# Substitutions in a nanobody against an MmcQ/YjbR family DNA-binding protein

Target, an MmcQ/YjbR family DNA-binding protein from *Amycolatopsis suaedae* (possibly one domain of it): MPTIDDVRDLSLALPDTTEGTHFRMPSFEVGGKHFAVVQKGKNRVLLYLAESDGRSAIAKDPQAVSESIRRDKWEGVWVDLSSVKAPTLKKLVTLAHKTKSG

Starting binder, a nanobody: QVQLVESGGGLVQPGGSLRLSCAASRSVSDFYYYGWYRQAPGKERESVASHNAYGDTFYADSVKGRFTISRDNAKNTVYLQMNSLKPEDTAVYYCTTALDAYSEESWGQGTQVTVSS

Computed backbone of the complex, before any changes:
């Protein structure tokens, strides 16, 4: 089972990534943009994927990956660390990083 | 932009309680983030309690177990319940909010809390 520490390690291994906080939640940023935000209390990570990529990820792993929509706008996907497989998590973190990279 | 007005401050003895209110100019259910900060004379402003749109609540270590943040959507109001007050809790308390993840925080003008014998 991947952990919050695994999200941190995967994120910081990617180019030009910095660790920060986003309204008191741990966050990982590239180019000043957060691509991953950790919700410790629910053991999940918000990954800022483009909608098409997010929908594809949900279809492939609906048990672990769900939509995040705030005020009727696509935000990204929640990845449940209790359910997701490590290779899937790595793929999605990498994709979120690419999405926010210039 | 959100207008915030704090109230409920005052003078209280050590061990006492106060409930701060923060009236908002728009629905508090829309807030991405809301919180309370405080500033004592000669000190930097510090975060006391906060709540985000994903359901996380945070407290400063110095107030854990004594203070509770909450909201009442029907009244468009955010609260800070302060119990077991200590002289070191003496400060001006400010309410703050952000409507969205990238919005600048809006701040109230503050309410004075004084804890003294």
């Amino acid at each position: 089972m991947p952990t919050i520490d695994d999200v941190r390690d995967l994120s910081l291994a990617l180019p030009d990534t910095t660790e920060g906080t986003h309204f008191r939640m741990p966050s990982f940023e590239v180019g000043g943009k957060h691509f991953a935000v950790v919700q410790k209390g629910k053991n999940r990570v918000l990954l800022y994927l483009a909608e098409s990529d997010g929908r594809s990820a949900i279809a492939k792993d609906p048990q672990a990956v769900s939509e995040s929509i705030r005020r009727d706008k696509w935000e990204g996907v929640w990845v449940d660390l209790s359910s997701v497989k490590a290779p899937t998590l790595k793929k999605l973190v990498t994709l979120a990083h690419k999405t926010k990279s210039g | 932009q959100v207008q915030l007005v704090e109230s409920g401050g005052g003078l209280v003895q050590p061990g006492g309680s106060l409930r701060l209110s923060c009236a908002a100019s728009r629905s508090v259910s829309d807030f991405y983030y809301y919180g309370w900060y405080r500033q004592a004379p000669g000190k930097e402003r510090e975060s006391v309690a906060s709540h985000n749109a994903y359901g996380d609540t945070f407290y400063a270590d110095s107030v854990k177990g004594r203070f509770t943040i909450s909201r009442d959507n029907a009244k468009n109001t955010v609260y800070l319940q302060m119990n077991s007050l200590k002289p070191e809790d003496t400060a001006v308390y400010y309410c703050t909010t952000a409507l969205d993840a990238y919005s600048e925080e809006s701040w109230g003008q503050g309410t004075q809390v004084t804890v003294s014998s």

The structures and binding effects described here were all computed, not measured. Residues are numbered sequentially along each chain.

## CDR2 and the surface around Arg24

The first mutant carried F58G, in CDR2. In the parent, meaning the best design so far and here the starting nanobody, Phe58 lay against the target's Arg24. For the F58G variant, the predicted binding affinity held steady, and the parent was kept. Gly58 only grazed Arg24, but the binder's Ser50 now hydrogen-bonded to Arg24 and rested on it, and the backbone of Ala101 bonded to the target's His22. These gains probably offset the lost ring.

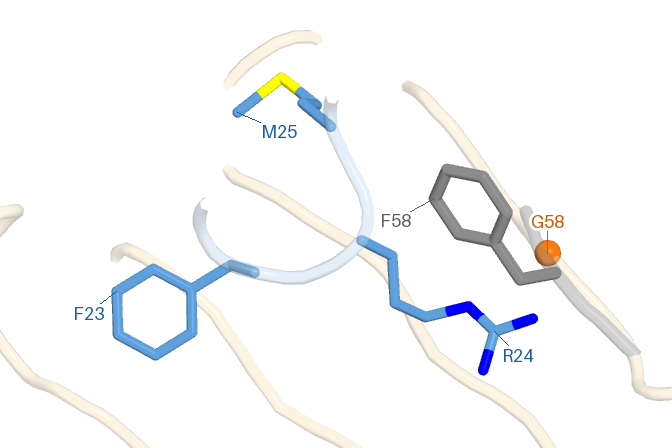
Close-up of F58G, with the old side chain in gray, the new residue in orange and the target's Phe23, Arg24 and Met25 in blue. Each close-up shows one of several predicted models, with close polar atoms joined by dashes; the text goes by what most predictions agree on, which may be fewer bonds.

The next mutant combined D30A + Y54L. Asp30, in CDR1, made a backbone hydrogen bond to the target's Arg70. Tyr54, in CDR2, lay against the target's Met25, Leu46, Glu75 and Trp78, with a backbone hydrogen bond to Gln39 and a side-chain one to Glu75. The prediction flagged a possible affinity loss for D30A + Y54L, and the parent stayed. No binding pose could be placed with confidence, so there were no new contacts to read. Leucine lacks both the ring and the hydroxyl of tyrosine, which may have contributed, but the two substitutions were not separated.

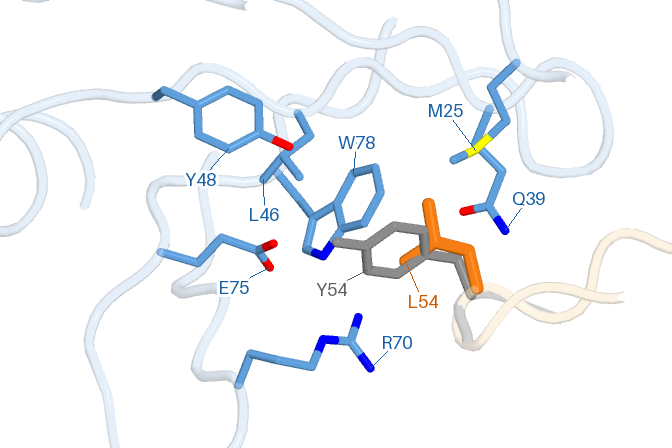
Close-up of Y54L with the target's Met25, Gln39, Leu46, Tyr48, Arg70, Glu75 and Trp78.

S50T + N52R + A53P changed three CDR2 positions. In the parent, Ser50 grazed the target's Arg24, Asn52 lay against Met25, and Ala53 brushed Arg70. The interaction made by this variant was predicted to lose strength against the parent, which was retained. Again, no reliable pose emerged. N52R brought a positive charge to a region already holding the target's Arg24 and Arg70, a possible source of repulsion, though the loss cannot be assigned to any one substitution.

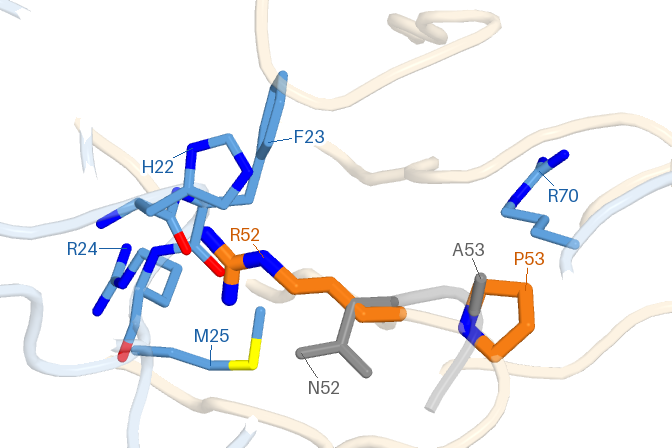
Close-up of N52R and A53P, laid onto the parent's pose, with the target's His22, Phe23, Arg24, Met25 and Arg70.

## The CDR3 tip and the CDR1–CDR2 face

S103R was a single substitution in CDR3, where Ser103 made only slight contact with the target's Phe23. For the S103R variant, the predicted binding affinity held steady, and the parent was not replaced. Arg103 touched Phe23 just as lightly. Elsewhere, the binder's Tyr102 gained a hydrogen bond to the target's Lys100, while the binder's Asp100 lost its salt bridge with the target's Arg71. The two changes may have balanced out.

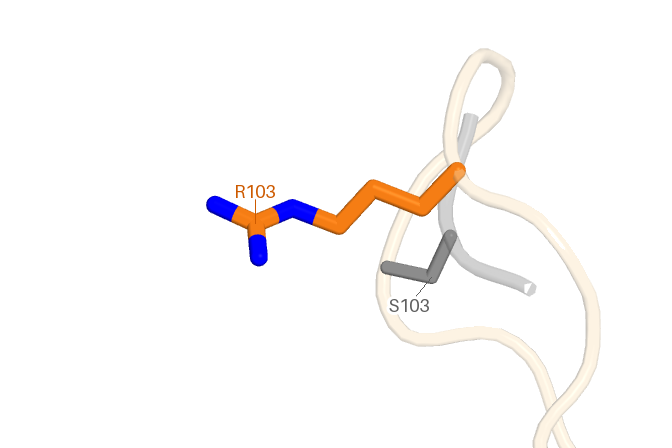
Close-up of S103R, with no target residue close enough to be drawn.

G55Q + F58Y returned to CDR2. Gly55 grazed the target's Gln39, and Phe58 lay against Arg24. The G55Q + F58Y mutant was flagged for a possible affinity loss in the prediction, leaving the parent in place. Its pose was too uncertain to yield contacts. A longer side chain at position 55 may have fitted poorly where glycine had sat, but the pair was not tested apart.

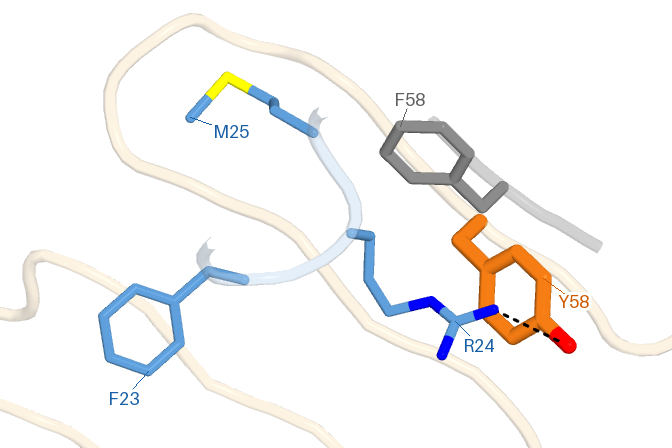
Close-up of F58Y with the target's Phe23, Arg24 and Met25.

Y32I + Y54Q altered an aromatic residue in each of two loops. Tyr32, in CDR1, hydrogen-bonded to the target's His22 and lay against His22, Phe23 and Arg70; Tyr54 held the CDR2 contacts already described. The interaction made by this variant was predicted to lose strength against the parent, which was kept. No trustworthy pose was found. Isoleucine cannot hydrogen-bond through its side chain, and glutamine has no ring, so both probably matched the old contacts poorly.

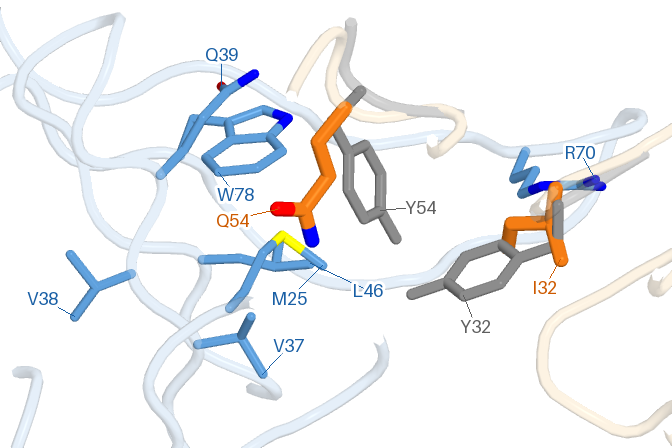
Close-up of Y54Q and Y32I, laid onto the parent's pose, with the target's Met25, Val37, Val38, Gln39, Leu46, Arg70 and Trp78.

R26G + F58P paired CDR1 with CDR2. Arg26 sat near the target's Arg71, a like charge, and Phe58 lay against Arg24. For the R26G + F58P variant, the predicted binding affinity held steady, and neither substitution was adopted. Gly26 had no lasting contact and Pro58 only skimmed Arg24. The binder's Ala53 moved against the target's Arg70, but Asp100 lost its salt bridge with Arg71. Relief from the like charges may have been offset by that lost bridge.

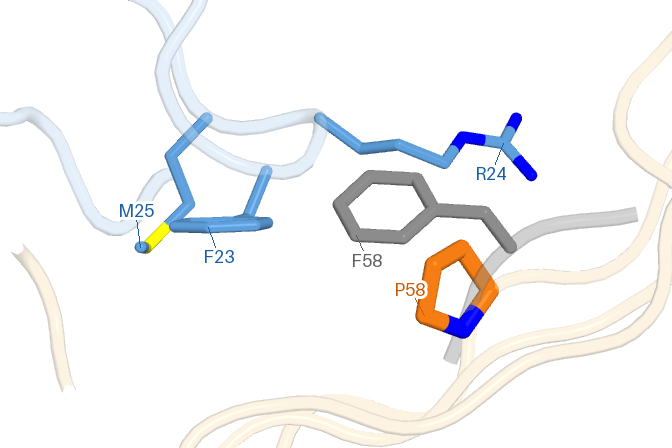
Close-up of F58P with the target's Phe23, Arg24 and Met25.

## CDR1 and CDR3 around Phe23 and His34

In Y33K + Y102L, the CDR1 residue Tyr33 had lain against the target's Phe23, while Tyr102, in CDR3, had hydrogen-bonded to His34 and rested on it. The prediction flagged a possible affinity loss for Y33K + Y102L, so the parent remained. No pose could be trusted. Lysine placed a charge where the parent had a ring beside Phe23, and leucine offered no ring to His34; either could have hurt.

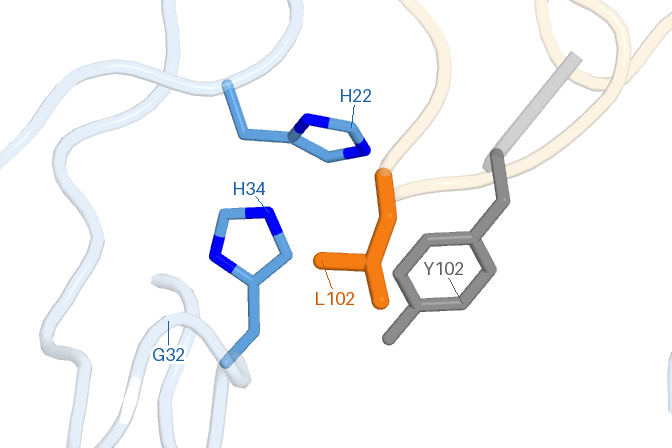
Close-up of Y102L with the target's His22, Gly32 and His34.

A101E + Y102W changed neighboring CDR3 residues. Ala101 grazed the target's His22 and Phe23, and Tyr102 held its contacts with His34. The interaction made by this variant was predicted to gain strength over the parent, and both substitutions were carried forward. Glu101 hydrogen-bonded to the target's Tyr48 and lay against it, despite sitting near the like-charged Glu75. Trp102 spanned His34 and Tyr48, while the binder's Asp100 lost its salt bridge with Arg71. Trp102's broad aromatic surface probably suited this patch, though its share of the gain was not isolated.

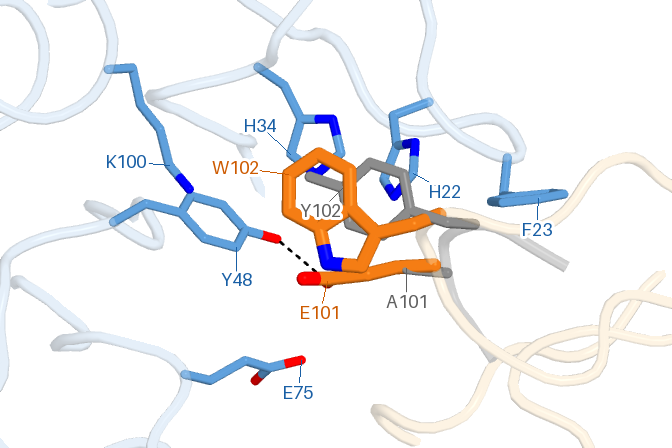
Close-up of A101E and Y102W with the target's His22, Phe23, His34, Tyr48, Glu75 and Lys100.

Y33V was tried alone on this new parent, in which Tyr33 still lay against the target's Phe23. For the Y33V variant, the predicted binding affinity declined, and Tyr33 was kept. Val33 also lay against Phe23, so the contacts do not explain the loss.

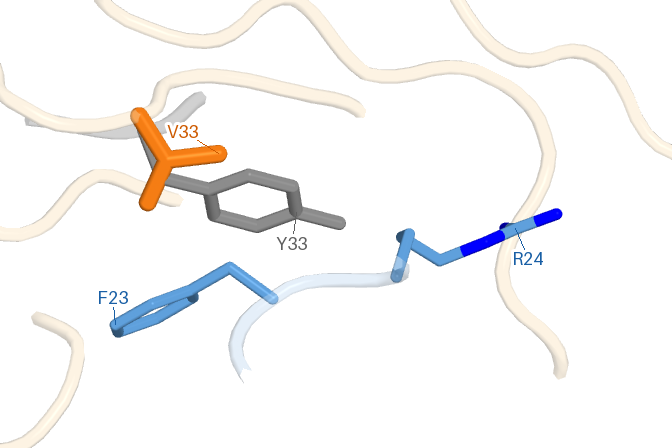
Close-up of Y33V with the target's Phe23 and Arg24.

## All three loops across the strands

Y32T + F58D + E101I touched every CDR. Tyr32 bonded to the target's His22 and lay against His22, Phe23 and Arg70. Phe58 had no steady contact in this parent, and Glu101 engaged Tyr48 near Glu75. The Y32T + F58D + E101I mutant was flagged for a possible affinity gain in the prediction, and it became the parent. The binder's pose shifted. Thr32 hydrogen-bonded to Arg70 and rested on it, Asp58 lay against Arg24, and Ile101 settled on Val37 and Leu46 with a backbone hydrogen bond to His22. The binder's Ser47 and Tyr59 also gained contacts with Arg24, and Tyr54 made a backbone hydrogen bond to Lys42 but left Met25 and Glu75. Isoleucine probably suited its nonpolar neighbors better than a charged glutamate, but the three substitutions came together.

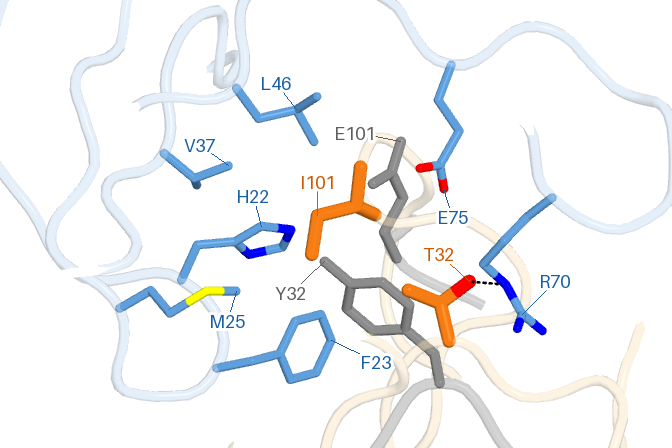
Close-up of E101I and Y32T with the target's His22, Phe23, Met25, Val37, Leu46, Arg70 and Glu75.

Y33F + D100E followed. Tyr33 lay against the target's Phe23, and the binder's Asp100 formed salt bridges with Arg71 and Lys73, close to the like-charged Glu75. The interaction made by this variant was predicted to gain strength over the parent, and both substitutions were carried forward. Phe33 reached His22, Phe23 and Met25. Glu100 kept the salt bridge with Lys73 but not the one with Arg71, which the binder's Asp30 now took up; Asp58 formed another with Arg24. This wider pairing of acids with positive target residues may have helped, although neither substitution was tested alone.

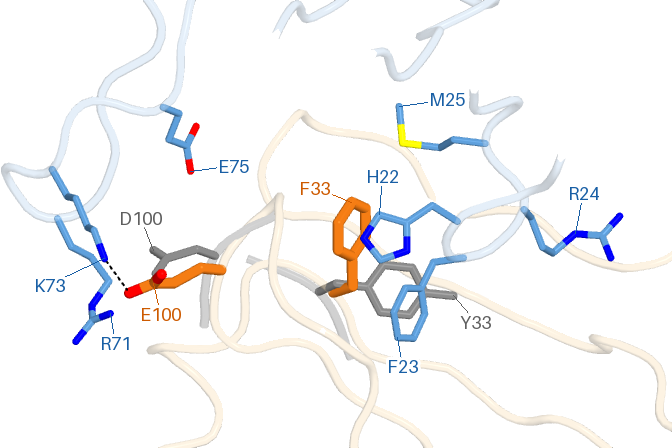
Close-up of Y33F and D100E with the target's His22, Phe23, Arg24, Met25, Arg71, Lys73 and Glu75.

## CDR1 and its CDR2 neighbors

T32P + F33W + Y54R replaced three contact residues. Thr32 hydrogen-bonded to the target's Arg70, Phe33 lay against His22, Phe23 and Met25, and Tyr54 bonded to Gln39 and Glu75 and rested on Trp78. For this variant, the predicted binding affinity declined sharply, and the parent stayed. No pose was reliable. Proline has no hydroxyl to replace threonine's, one possible cause among the three changes.

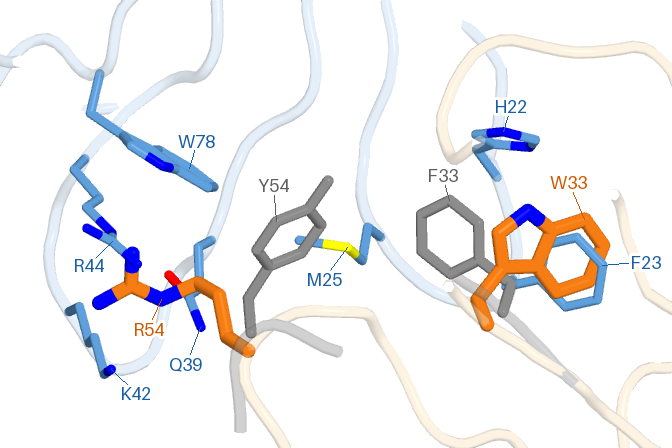
Close-up of Y54R and F33W, laid onto the parent's pose, with the target's His22, Phe23, Met25, Gln39, Lys42, Arg44 and Trp78.

F33V changed the same CDR1 position alone, where Phe33 lay against the target's His22, Phe23 and Met25. The prediction flagged a possible affinity gain for F33V, and valine was carried forward. Val33 touched only Phe23, and the binder's Ala98 drew away from that residue. However, Tyr54 now lay against Glu75, and Ile101 against His22 and Val37. The smaller side chain may have let its neighbors settle closer. Valine had fared worse than tyrosine on an earlier parent, so its value appeared to depend on the surrounding residues.

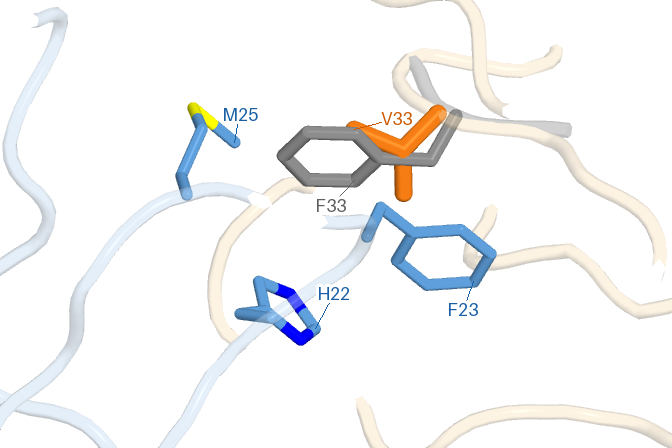
Close-up of F33V with the target's His22, Phe23 and Met25.

D30E + Y59H came next. Asp30 made a backbone hydrogen bond to the target's Arg70 and a salt bridge with Arg71, while Tyr59, in CDR2, made a backbone hydrogen bond to Arg24. The interaction made by this variant was predicted to lose much of its strength against the parent, which was kept. Glu30 retained only a backbone hydrogen bond, to Arg71, and His59 barely met Arg24. The binder's Trp102 moved onto Val37 as Ile101 left it. Glutamate has the same charge as aspartate, so its extra length may have been the problem, but Y59H could also have contributed.

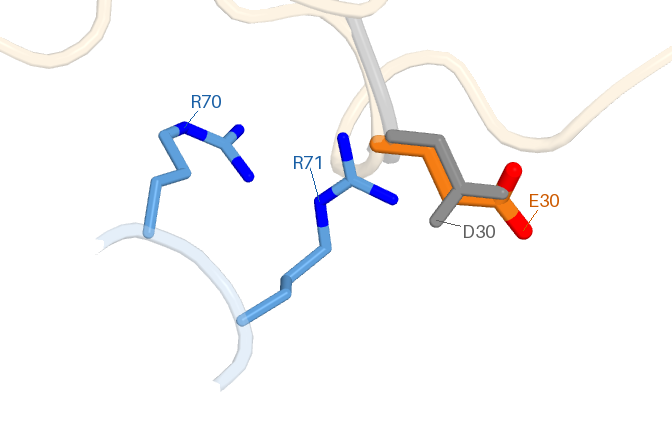
Close-up of D30E with the target's Arg70 and Arg71.

Y34R + G55D joined a CDR1 position to a CDR2 one. Tyr34 lightly touched the target's Phe23, and Gly55 did the same to Gln39. For the Y34R + G55D variant, the predicted binding affinity declined sharply, and neither substitution was adopted. No dependable pose resulted. Arginine may have been ill suited to a place beside nonpolar Phe23, but the effects were not separated.

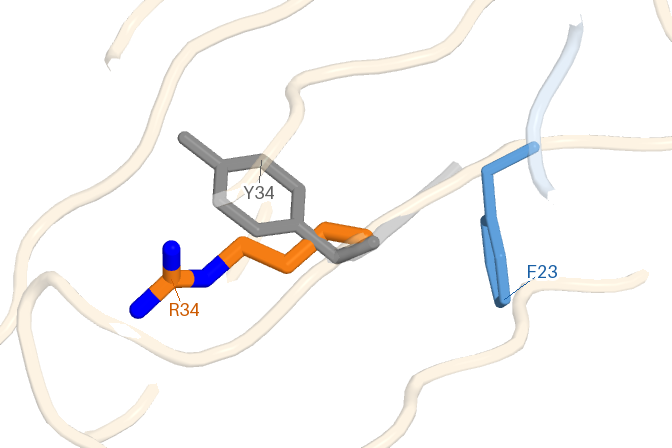
Close-up of Y34R, laid onto the parent's pose, with the target's Phe23.

## The assembled interface

The best design overall was the F33V mutant. Relative to the starting nanobody it carried Y32T + Y33V + F58D + D100E + A101I + Y102W, and its predicted binding was far stronger.

Final binder: QVQLVESGGGLVQPGGSLRLSCAASRSVSDFTVYGWYRQAPGKERESVASHNAYGDTDYADSVKGRFTISRDNAKNTVYLQMNSLKPEDTAVYYCTTALEIWSEESWGQGTQVTVSS

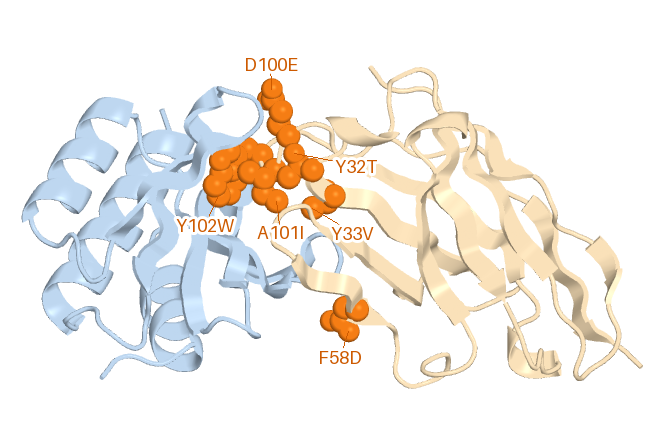
The whole final complex, with the target in pale blue, the binder in pale orange and the side chains that differ from the start as orange spheres.

## What this target wants from a binder

The predictions favored acids facing the target's positive residues: Asp30 at Arg71, Asp58 at Arg24 and Glu100 at Lys73. Charge alone did not suffice, since D30E was part of a much weaker mutant. Position 58 also tolerated glycine or proline, so its original ring was dispensable.

In CDR3, the predictions favored a nonpolar residue at 101, near His22, Val37 and Leu46, and tryptophan at 102, which in the final model covered the strand surface from His34 to Tyr48. Both arrived alongside other substitutions, so their separate worth is unproven.

In CDR1, a small polar threonine at 32 suited Arg70, while isoleucine and proline appeared only in weaker mutants. Position 33 called for an uncharged side chain against Phe23, with the best choice depending on its surroundings.

In CDR2, Tyr54 was best left alone: leucine, glutamine and arginine all appeared in weaker mutants, though never by themselves. Gly55 likewise was best kept, as both mutants with a larger residue there lost predicted affinity. Added positive charge near Phe23, Arg24 and Arg70 is best avoided, with the caution that Y33K, Y34R and N52R were each tested only in combination.